The target is a bacterial BON domain-containing protein, and the sequence used here may be just one domain of it. The site spans helices, strands and loops, mixing charged and polar side chains with exposed hydrophobic ones.

Target sequence: MDQKENQTDLKITQQIRQSVMADGSLSFTAKNVKIITAGGKVTLRGPVKTDAERSAIEAAARKVAGVSQVDNQIEVKK

Starting antibody Fv: VH: QVQLKQSGPGLVQPSQSLSITCTVSGFSLTKHRMHWVRQSPGKGLEWLGVIDQIGNTEYNTPFTSRLSINKDNSKSQVFFKMNSLQSNDTAIYYCARQDNFGDISLDYWGQGTLVTVSA VL: DILLTQSPVILSVSPGERVSFSCRASQSIEDFLHWYQQRTNGSPRLLIKYASDLVDGIPSRFSGSGSGTDFTLSINSVESEDIADYYCQQGYEVPYTFGAGTKLELK

Predicted structure:
């Protein structure tokens, strides 16, 4: 699944990416999360090291204007 | 156009240090992570480390004691320094850009710097 | 560390033939698998990201498939310019790792 070129969805993905990249508490692995926005629904994929990282990335996505749903498919891998 | 230009080839004596400068154009180092990868006959392609947008680094475990990656955003330069080189460090060293927008891959690479550690 | 095993070591084919490259991961990496081409004296060139997403500017004869542990790169009609080494790379977790490569030759 790849990001479609809808301008509103692209802006949402960019804002989530910026927030995740700025979060110094996230590991380098967690900062590589795949973010896909389609019609305001955000899908999050990839590994993180802790439940706290998984929750932090979801929270970052939910704060962005225009997000209606978050499908958190992030896996916690120690 | 995106370009990554590396400082030229090097001959290094055993136990000495290696320094390579990667000068970038066509994008800002404040928006992309930069990686270093080397390629040798014995180990193939080997990821060495990364520097992120705000200057934090992560190194592959075997290199943590002797590798330092730094950058100067205003000069568009990334600096690679590795100490205590041995003959098995002979390789082509690459800087590479991580795609920042939605896709996490190494989309542009420098031309490579051949480094030879004399026997 | 995640090991990527590429097979075969060498593919020798005639122009116009379909060819496939195999990459297997030592654990699931979902679709966080990228493919690179490296021509003689060249730097790696990104072909496919996330197992199946063709990079802009790469010819449509290239395609990728797979998820989890088994991945395939295919060229549906090999051209002489495709003579190169091909590498897979996982972007799932640090440290990133590469396969040992598959060399494509033409007869």
């Amino acid at each position: 699944m790849d990001q479609k070129e809808n301008q509103t969805d692209l802006k949402i993905t960019q804002q989530i990416r910026q927030s995740v990249m700025a979060d110094g508490s996230l590991s380098f692995t967690a900062k590589n999360v795949k973010i896909i926005t389609a019609g305001g629904k955000v899908t999050l994929r990839g590994p993180v090291k802790t439940d706290a990282e998984r929750s932090a990335i979801e929270a970052a996505a939910r704060k962005v204007a225009g997000v209606s749903q978050v499908d958190n498919q992030i896996e916690v891998k120690k | 156009q995106v370009q990554l230009k590396q400082s030229g080839p090097g001959l290094v004596q055993p136990s000495q240090s290696l320094s390579i400068t990667c000068t970038v154009s066509g994008f800002s180092l404040t928006k992309h992570r930069m990686h270093w990868v080397r390629q040798s006959p014995g180990k193939g392609l080997e990821w060495l480390g990364v520097i992120d947008q705000i200057g934090n680094t992560e190194y592959n475990t075997p290199f943590t004691s002797r590798l330092s990656i730094n950058k100067d955003n205003s000069k568009s330069q990334v600096f690679f320094k590795m100490n205590s080189l041995q003959s098995n460090d002979t390789a082509i060293y690459y800087c590479a850009r991580q795609d920042n927008f939605g896709d996490i891959s190494l989309d542009y690479w420098g031309q490579g710097t051949l480094v030879t550690v004399s026997a | 560390d995640i090991l990527l095993t590429q097979s075969p070591v060498i593919l020798s084919v005639s122009p116009g033939e379909r060819v496939s490259f195999s990459c297997r991961a030592s654990q699931s990496i979902e679709d966080f698998l990228h493919w690179y081409q490296q021509r003689t004296n060249g730097s790696p060139r990104l072909l496919i990201k996330y197992a199946s997403d063709l990079v802009d500017g790469i010819p449509s004869r290239f395609s990728g498939s797979g998820s989890g542990t088994d991945f395939t790169l295919s060229i549906n009609s090999v051209e002489s310019e495709d003579i190169a080494d091909y590498y897979c790379q996982q972007g799932y977790e640090v440290p990133y790792t590469f396969g040992a490569g598959t060399k494509l030759e033409l007869k």

Antibody residues carry H: or L: for the heavy or light chain and are numbered sequentially along each chain. Target residues have no prefix. All structures and outcomes are computed, so the rankings express predicted interface quality that no experiment has checked. Each variant is built on and compared with the current lead, initially the starting design.

## Variant 1: CDR-H1 and CDR-L3

What happens with H:Arg33→Thr and L:Tyr92→Asn?

Prediction: The variant ranks about the same, and the lead stays. H:Arg33 lies against Met21 and Lys31 and hydrogen-bonds to Asn32. Threonine gives this up but also removes a positive charge beside Lys31, so loss and relief may cancel. L:Asn92 trades the tyrosine's contact with Pro47 and hydrogen bond to Glu75 for a hydrogen bond to Lys77.

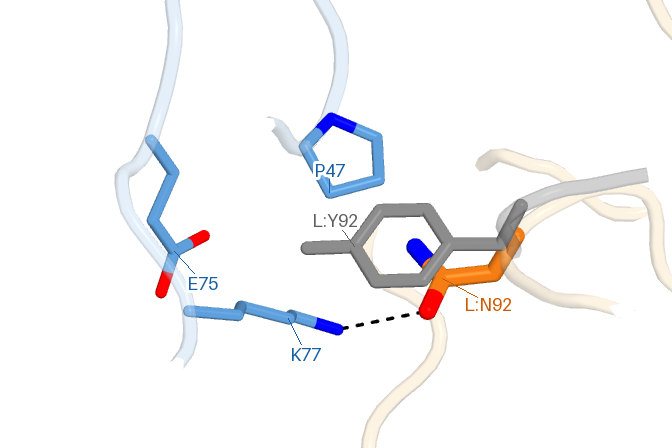
L:Tyr92→Asn, with the old side chain gray, the new one orange, and target residues Pro47, Glu75 and Lys77 blue. These views use one predicted model apiece and draw its polar contacts as dashes; some don't hold up in repeat predictions, and the text doesn't count them.

## Variant 2: CDR-H3 and CDR-L2

How do H:Asn100→His, H:Ile104→Val and L:Asp53→Thr fare together?

Prediction: The ranking hardly moves, and none is kept. H:Asn100 only grazes the target, so histidine has little to lose, and H:Val104 meets Asn32 as isoleucine does. L:Thr53 removes a negative charge near Asp2, which now pairs with L:Lys49. Meanwhile, the salt bridge from H:Asp52 to Lys31 disappears.

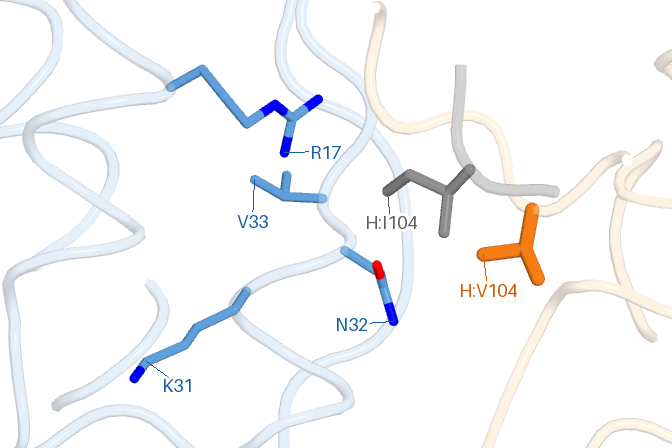
H:Ile104→Val beside target Arg17, Lys31, Asn32 and Val33.

## Variant 3: Two acidic residues

What follows from H:Asp52→Gln and L:Glu30→Arg?

Prediction: The calculation disfavors the pair. H:Gln52 stays against Phe28 but loses the salt bridge to Lys31, while L:Arg30 pairs with Glu75 in place of glutamate's partner, Arg45. Acids may suit these basic target residues better, though neither mutation is tested alone.

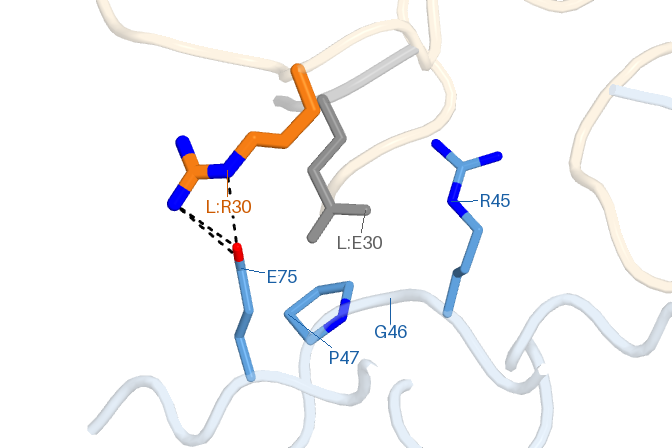
L:Glu30→Arg near target Arg45, Gly46, Pro47 and Glu75.

## Variant 4: Light-chain charges

Where do L:Asp53→Leu and L:Val94→Glu leave the design?

Prediction: It ranks level with the current lead, which stands. Leucine keeps the contact with Asp2 without the like charge, and L:Lys49 again pairs with Asp2. Position L:94 is peripheral with either side chain. The H:Asp52 bridge to Lys31 is lost again without a net penalty, so it does not appear indispensable.

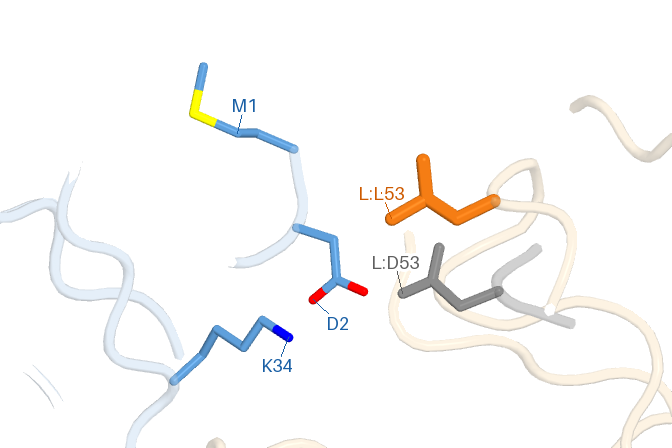
L:Asp53→Leu with target Met1, Asp2 and Lys34.

## Variant 5: A longer acid and a proline

What is the effect of H:Asp103→Glu with L:Val94→Pro?

Prediction: This variant ranks worse. H:Asp103 has no stable contact, and glutamate merely brushes Arg17. Proline, like valine, skims Thr29. Elsewhere, H:Arg33 no longer rests against Lys31, but these small shifts do not clearly explain the result.

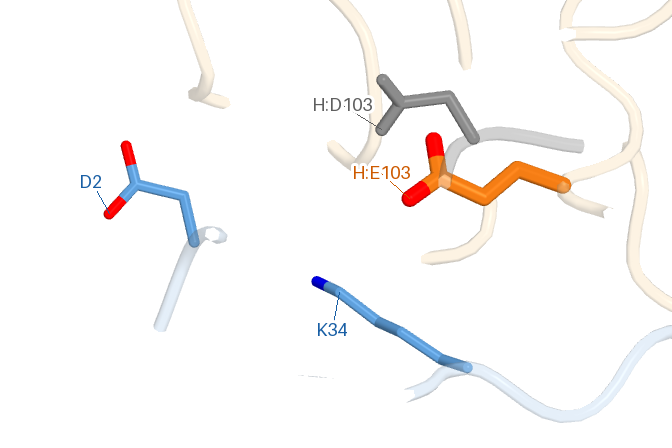
H:Asp103→Glu with target Asp2 and Lys34.

## Variant 6: An amide and an imidazole

How does the design respond to H:Asp103→Gln and L:Glu30→His?

Prediction: It ranks far worse. The calculation cannot place the antibody reliably, so no new contacts can be read. Both mutations remove negative charge, including the acid that pairs with Arg45. As in variant 3, a poorer charge match to the site is a plausible cause.

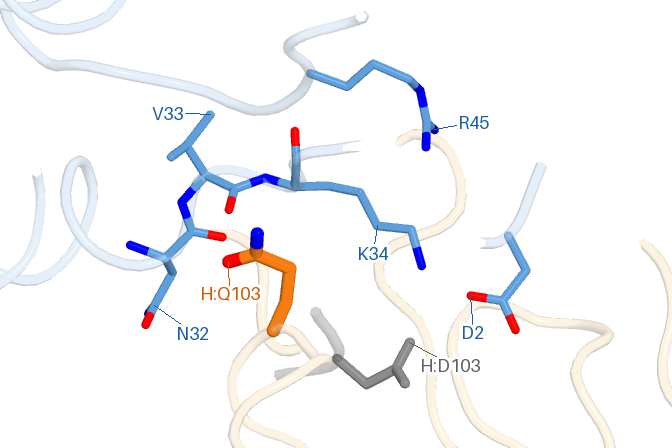
H:Asp103→Gln, laid onto the earlier design's pose, with target Asp2, Asn32, Lys34 and Arg45.

## Variant 7: Around target Asn32

What do H:Arg33→Gln and L:Tyr96→Trp do?

Prediction: The pair ranks better and becomes the current lead. Glutamine keeps the contact with Met21, adds one with Phe28 and removes the positive charge beside Lys31. Both old side chains hydrogen-bond to Asn32, whereas neither new one does, and tryptophan only brushes it. In CDR-H3, H:Ile104 and the backbone of H:Gly102 gain contacts with Arg17.

Relieving repulsion while preserving packing may help, which would fit the lack of gain when threonine loses that packing in variant 1. Still, the credit belongs to the pair.

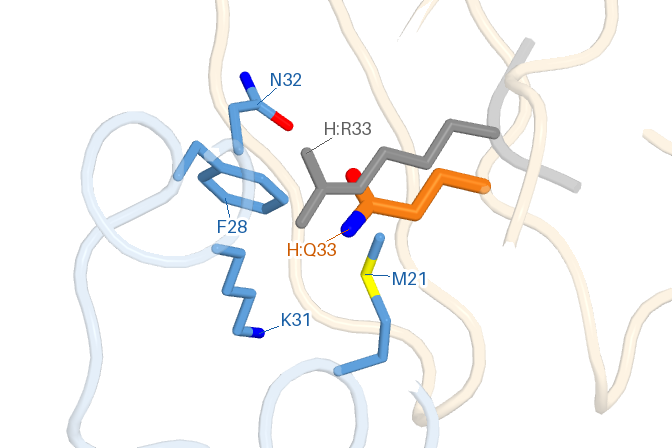
H:Arg33→Gln among target Met21, Phe28, Lys31 and Asn32.

## Variant 8: CDR-H2 and CDR-H3

How do H:Asn56→His and H:Phe101→Gln compare with the current lead?

Prediction: The calculation has no clear preference, so neither is adopted. Position H:56 stays at the fringe near Gly24. H:Phe101 covers Leu10, Thr13 and Gln14; glutamine retains only Gln14 of these but hydrogen-bonds to it, perhaps compensating. The backbone hydrogen bond to Arg17 survives.

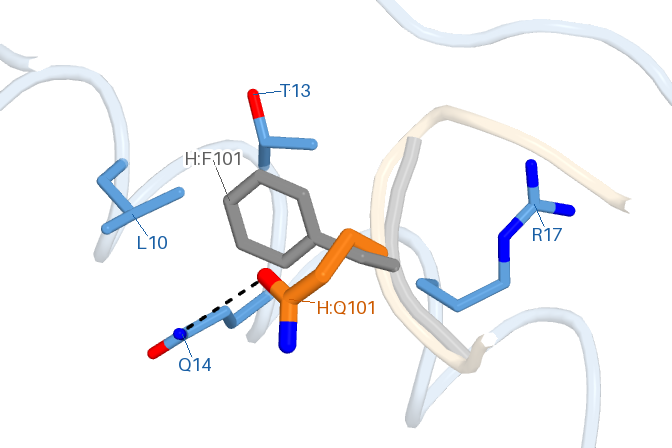
H:Phe101→Gln beside target Leu10, Thr13, Gln14 and Arg17.

## Variant 9: Neighbors in CDR-H2

What comes of H:Asp52→Phe and H:Gln53→Lys?

Prediction: The combination is disfavored. Phenylalanine lies against Met21, Phe28 and Lys31 but cannot form aspartate's salt bridge, and H:Lys53 largely loses glutamine's contact with Met21. The hydrogen bond from H:Gln98 to Asn32 also goes. The added packing apparently fails to offset lost polar contacts and a more positive loop near Lys31.

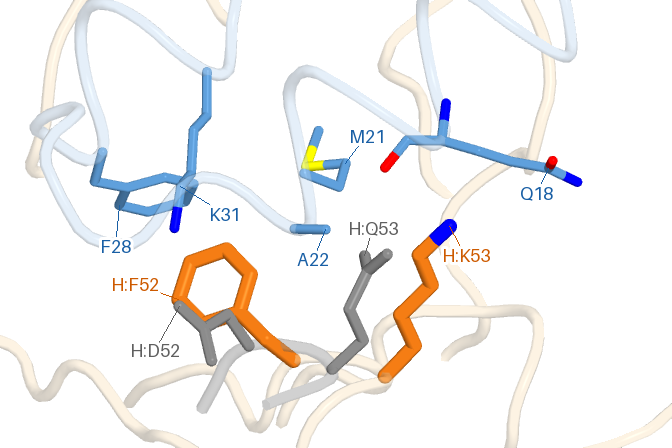
H:Asp52→Phe and H:Gln53→Lys with target Gln18, Met21, Phe28 and Lys31.

## Variant 10: Two smaller side chains

How does the calculation rank H:Ile54→Gly with H:Phe101→Thr?

Prediction: The result is roughly a tie, and the lead is unchanged. Glycine gives up isoleucine's contact with Ala22. Threonine loses the ring's contacts with Leu10, Thr13 and Gln14 but retains the backbone hydrogen bond to Arg17. Together with variant 8, this suggests that the ring is optional.

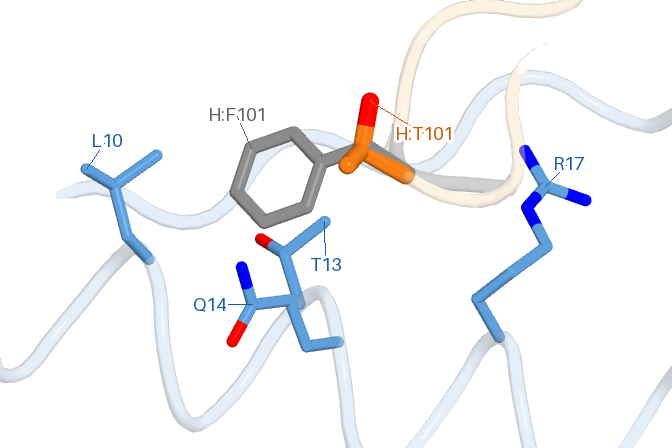
H:Phe101→Thr beside target Leu10, Thr13, Gln14 and Arg17.

## Variant 11: Two histidines and a lysine

What results from H:Asp52→His, H:Gly102→Lys and H:Ile104→His?

Prediction: The calculation strongly disfavors them. At H:52, a hydrogen bond replaces the salt bridge to Lys31. The backbone of H:Gly102 hydrogen-bonds to Arg17 and Ile35, whereas lysine loses these bonds and scarcely reaches Glu5. H:His104 keeps isoleucine's packing and adds hydrogen bonds to Arg17 and the backbone of Asn32 and Val33. These do not rescue the variant, possibly because a long, charged residue at H:102 seats the loop poorly.

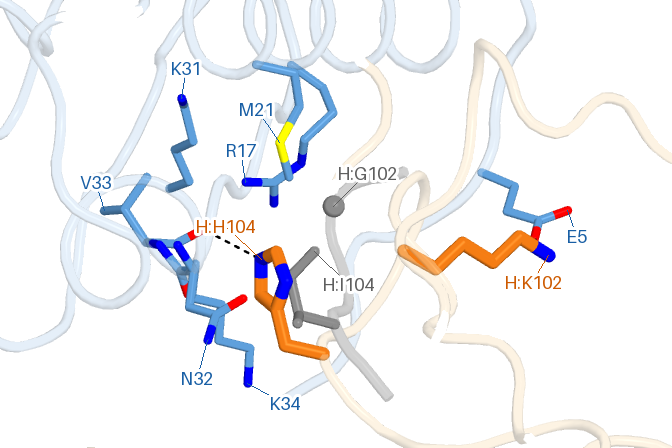
H:Ile104→His and H:Gly102→Lys with target Glu5, Arg17, Asn32 and Val33.

## Variant 12: One tyrosine in, one out

Where does the design stand after H:Asn100→Tyr and L:Tyr50→Arg?

Prediction: It ranks far below the current lead. H:Tyr100 reaches Thr13, Gln14 and Arg17, much more than asparagine does. However, L:Arg50 replaces a neutral ring against Lys34 with a positive charge near both Lys34 and Arg45. H:Gln33 also loses its packing, and H:Asp52 its salt bridge. Repulsion is a likely contributor, though the bulky new tyrosine could also shift the fit.

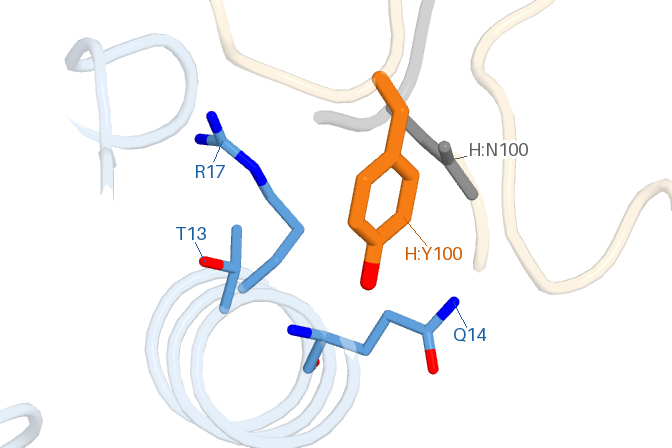
H:Asn100→Tyr with target Thr13, Gln14 and Arg17, the old binder laid onto the new pose.

## Variant 13: Three loops at once

What about H:Val50→Tyr, H:Gly102→Asp and L:Trp96→Ser?

Prediction: This set ranks far worse. H:Tyr50 keeps valine's contact with Phe28 and adds a hydrogen bond to Asn32, while L:Ser96 loses tryptophan's light touch on Asn32. H:Asp102 pairs with Lys34 but sits near the like-charged Asp2 and loses glycine's backbone bonds. H:Ile104 also leaves Arg17, so disturbed seating of CDR-H3 may again contribute.

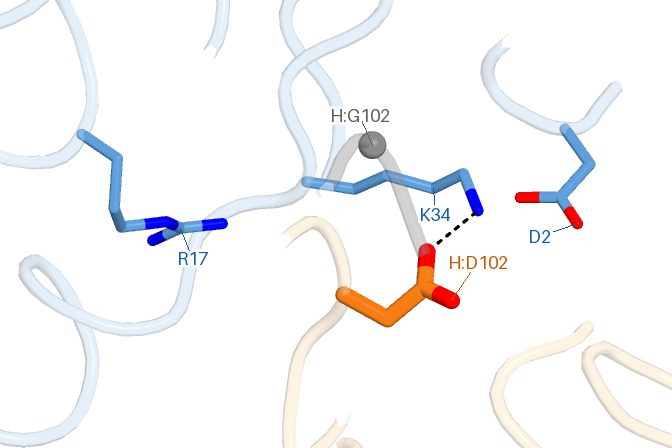
H:Gly102→Asp with target Asp2, Arg17 and Lys34, the old binder laid onto the new pose.

## Variant 14: CDR-H3 and CDR-L3

How do H:Gly102→Val, H:Asp103→Glu and L:Gly91→Ile fare?

Prediction: The calculation favors this variant, which becomes the current lead. Valine loses the backbone bond to Ile35 but keeps the one to Arg17. It also nestles against Gln3, Leu10 and Thr13, taking over the latter two from H:Phe101. A compact hydrophobic side chain seems to suit this patch better than lysine or aspartate does.

Neither H:Glu103 nor L:Ile91 makes a lasting contact, and H:Glu103 also appears in the disfavored variant 5. Valine is thus the likeliest contributor, but its effect is not isolated.

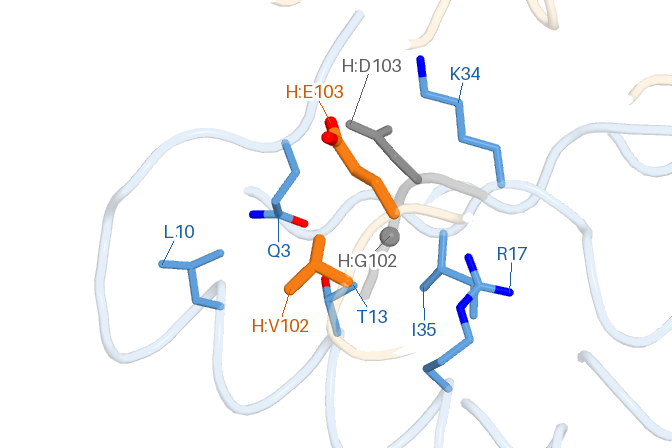
H:Gly102→Val and H:Asp103→Glu with target Gln3, Leu10, Thr13, Arg17, Lys34 and Ile35.

## Variant 15: Three heavy-chain positions

What happens with H:Ile54→Lys, H:Asn56→Ile and H:Phe101→Gln?

Prediction: The ranking is essentially unchanged, and the lead stays. H:Ile54 and H:Asn56 only skim Gly24. Lysine now hydrogen-bonds to the backbone of Ala22, while H:Ile56 makes no stable contact. H:Gln101 loosens the ring's contact with Gln14, again suggesting a tolerant position.

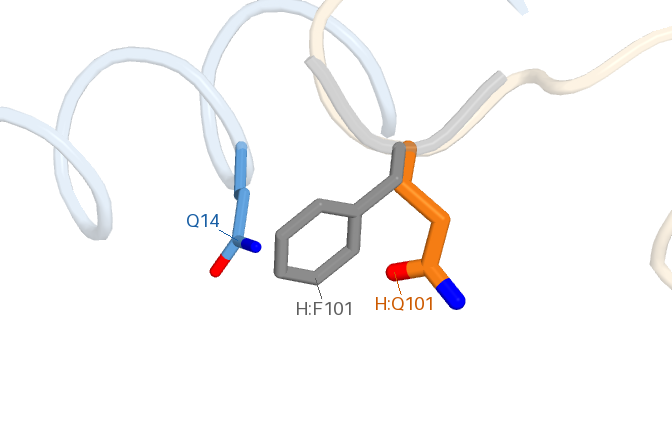
H:Phe101→Gln beside target Gln14.

## What the predictions favor

The best design is variant 14, which ranks far better than the start and has a confidently predicted interface. It carries H:Arg33→Gln, H:Gly102→Val, H:Asp103→Glu, L:Gly91→Ile and L:Tyr96→Trp.

Final sequence: VH: QVQLKQSGPGLVQPSQSLSITCTVSGFSLTKHQMHWVRQSPGKGLEWLGVIDQIGNTEYNTPFTSRLSINKDNSKSQVFFKMNSLQSNDTAIYYCARQDNFVEISLDYWGQGTLVTVSA VL: DILLTQSPVILSVSPGERVSFSCRASQSIEDFLHWYQQRTNGSPRLLIKYASDLVDGIPSRFSGSGSGTDFTLSINSVESEDIADYYCQQIYEVPWTFGAGTKLELK

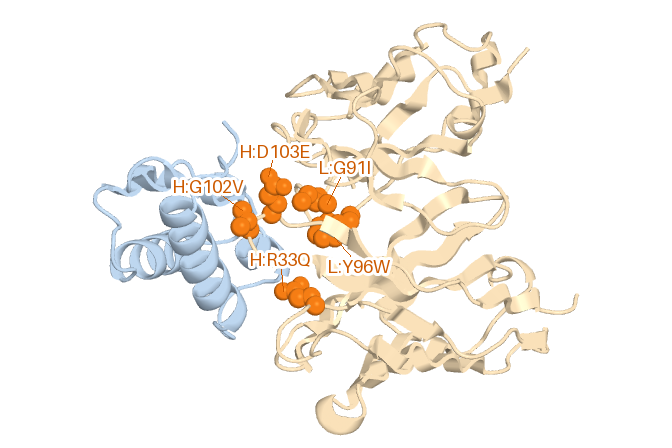
The final complex, with the target pale blue, the binder pale orange and side chains that differ from the start as orange spheres.

Because mutations always come in groups, preferences at single positions are inferences. The predictions favor uncharged packing around target Phe28, supplied by H:Gln33, H:His35, H:Val50, L:Val94 and L:Trp96. In CDR-H3, they favor a compact nonpolar residue at H:102 that meets Leu10 and Thr13 while its backbone bonds to Arg17. Nearby, H:Ile104 rests on Arg17 and Asn32, H:Asn100 meets Met21, and H:Gln98 hydrogen-bonds to Asn32.

Opposite the target's basic residues, the predictions favor acids: H:Asp52 for Lys31, L:Glu30 for Arg45, and L:Asp31 for Lys34 and Arg45. The neutral ring of L:Tyr50 also lies against Lys34. Positions H:54, H:56, H:101 and L:53 tolerate varied side chains.

The calculation disfavors variants that replace H:Asp52 or L:Glu30, put a charge at H:102, or bring positive charge near Lys34 and Arg45, even when they gain packing or hydrogen bonds elsewhere.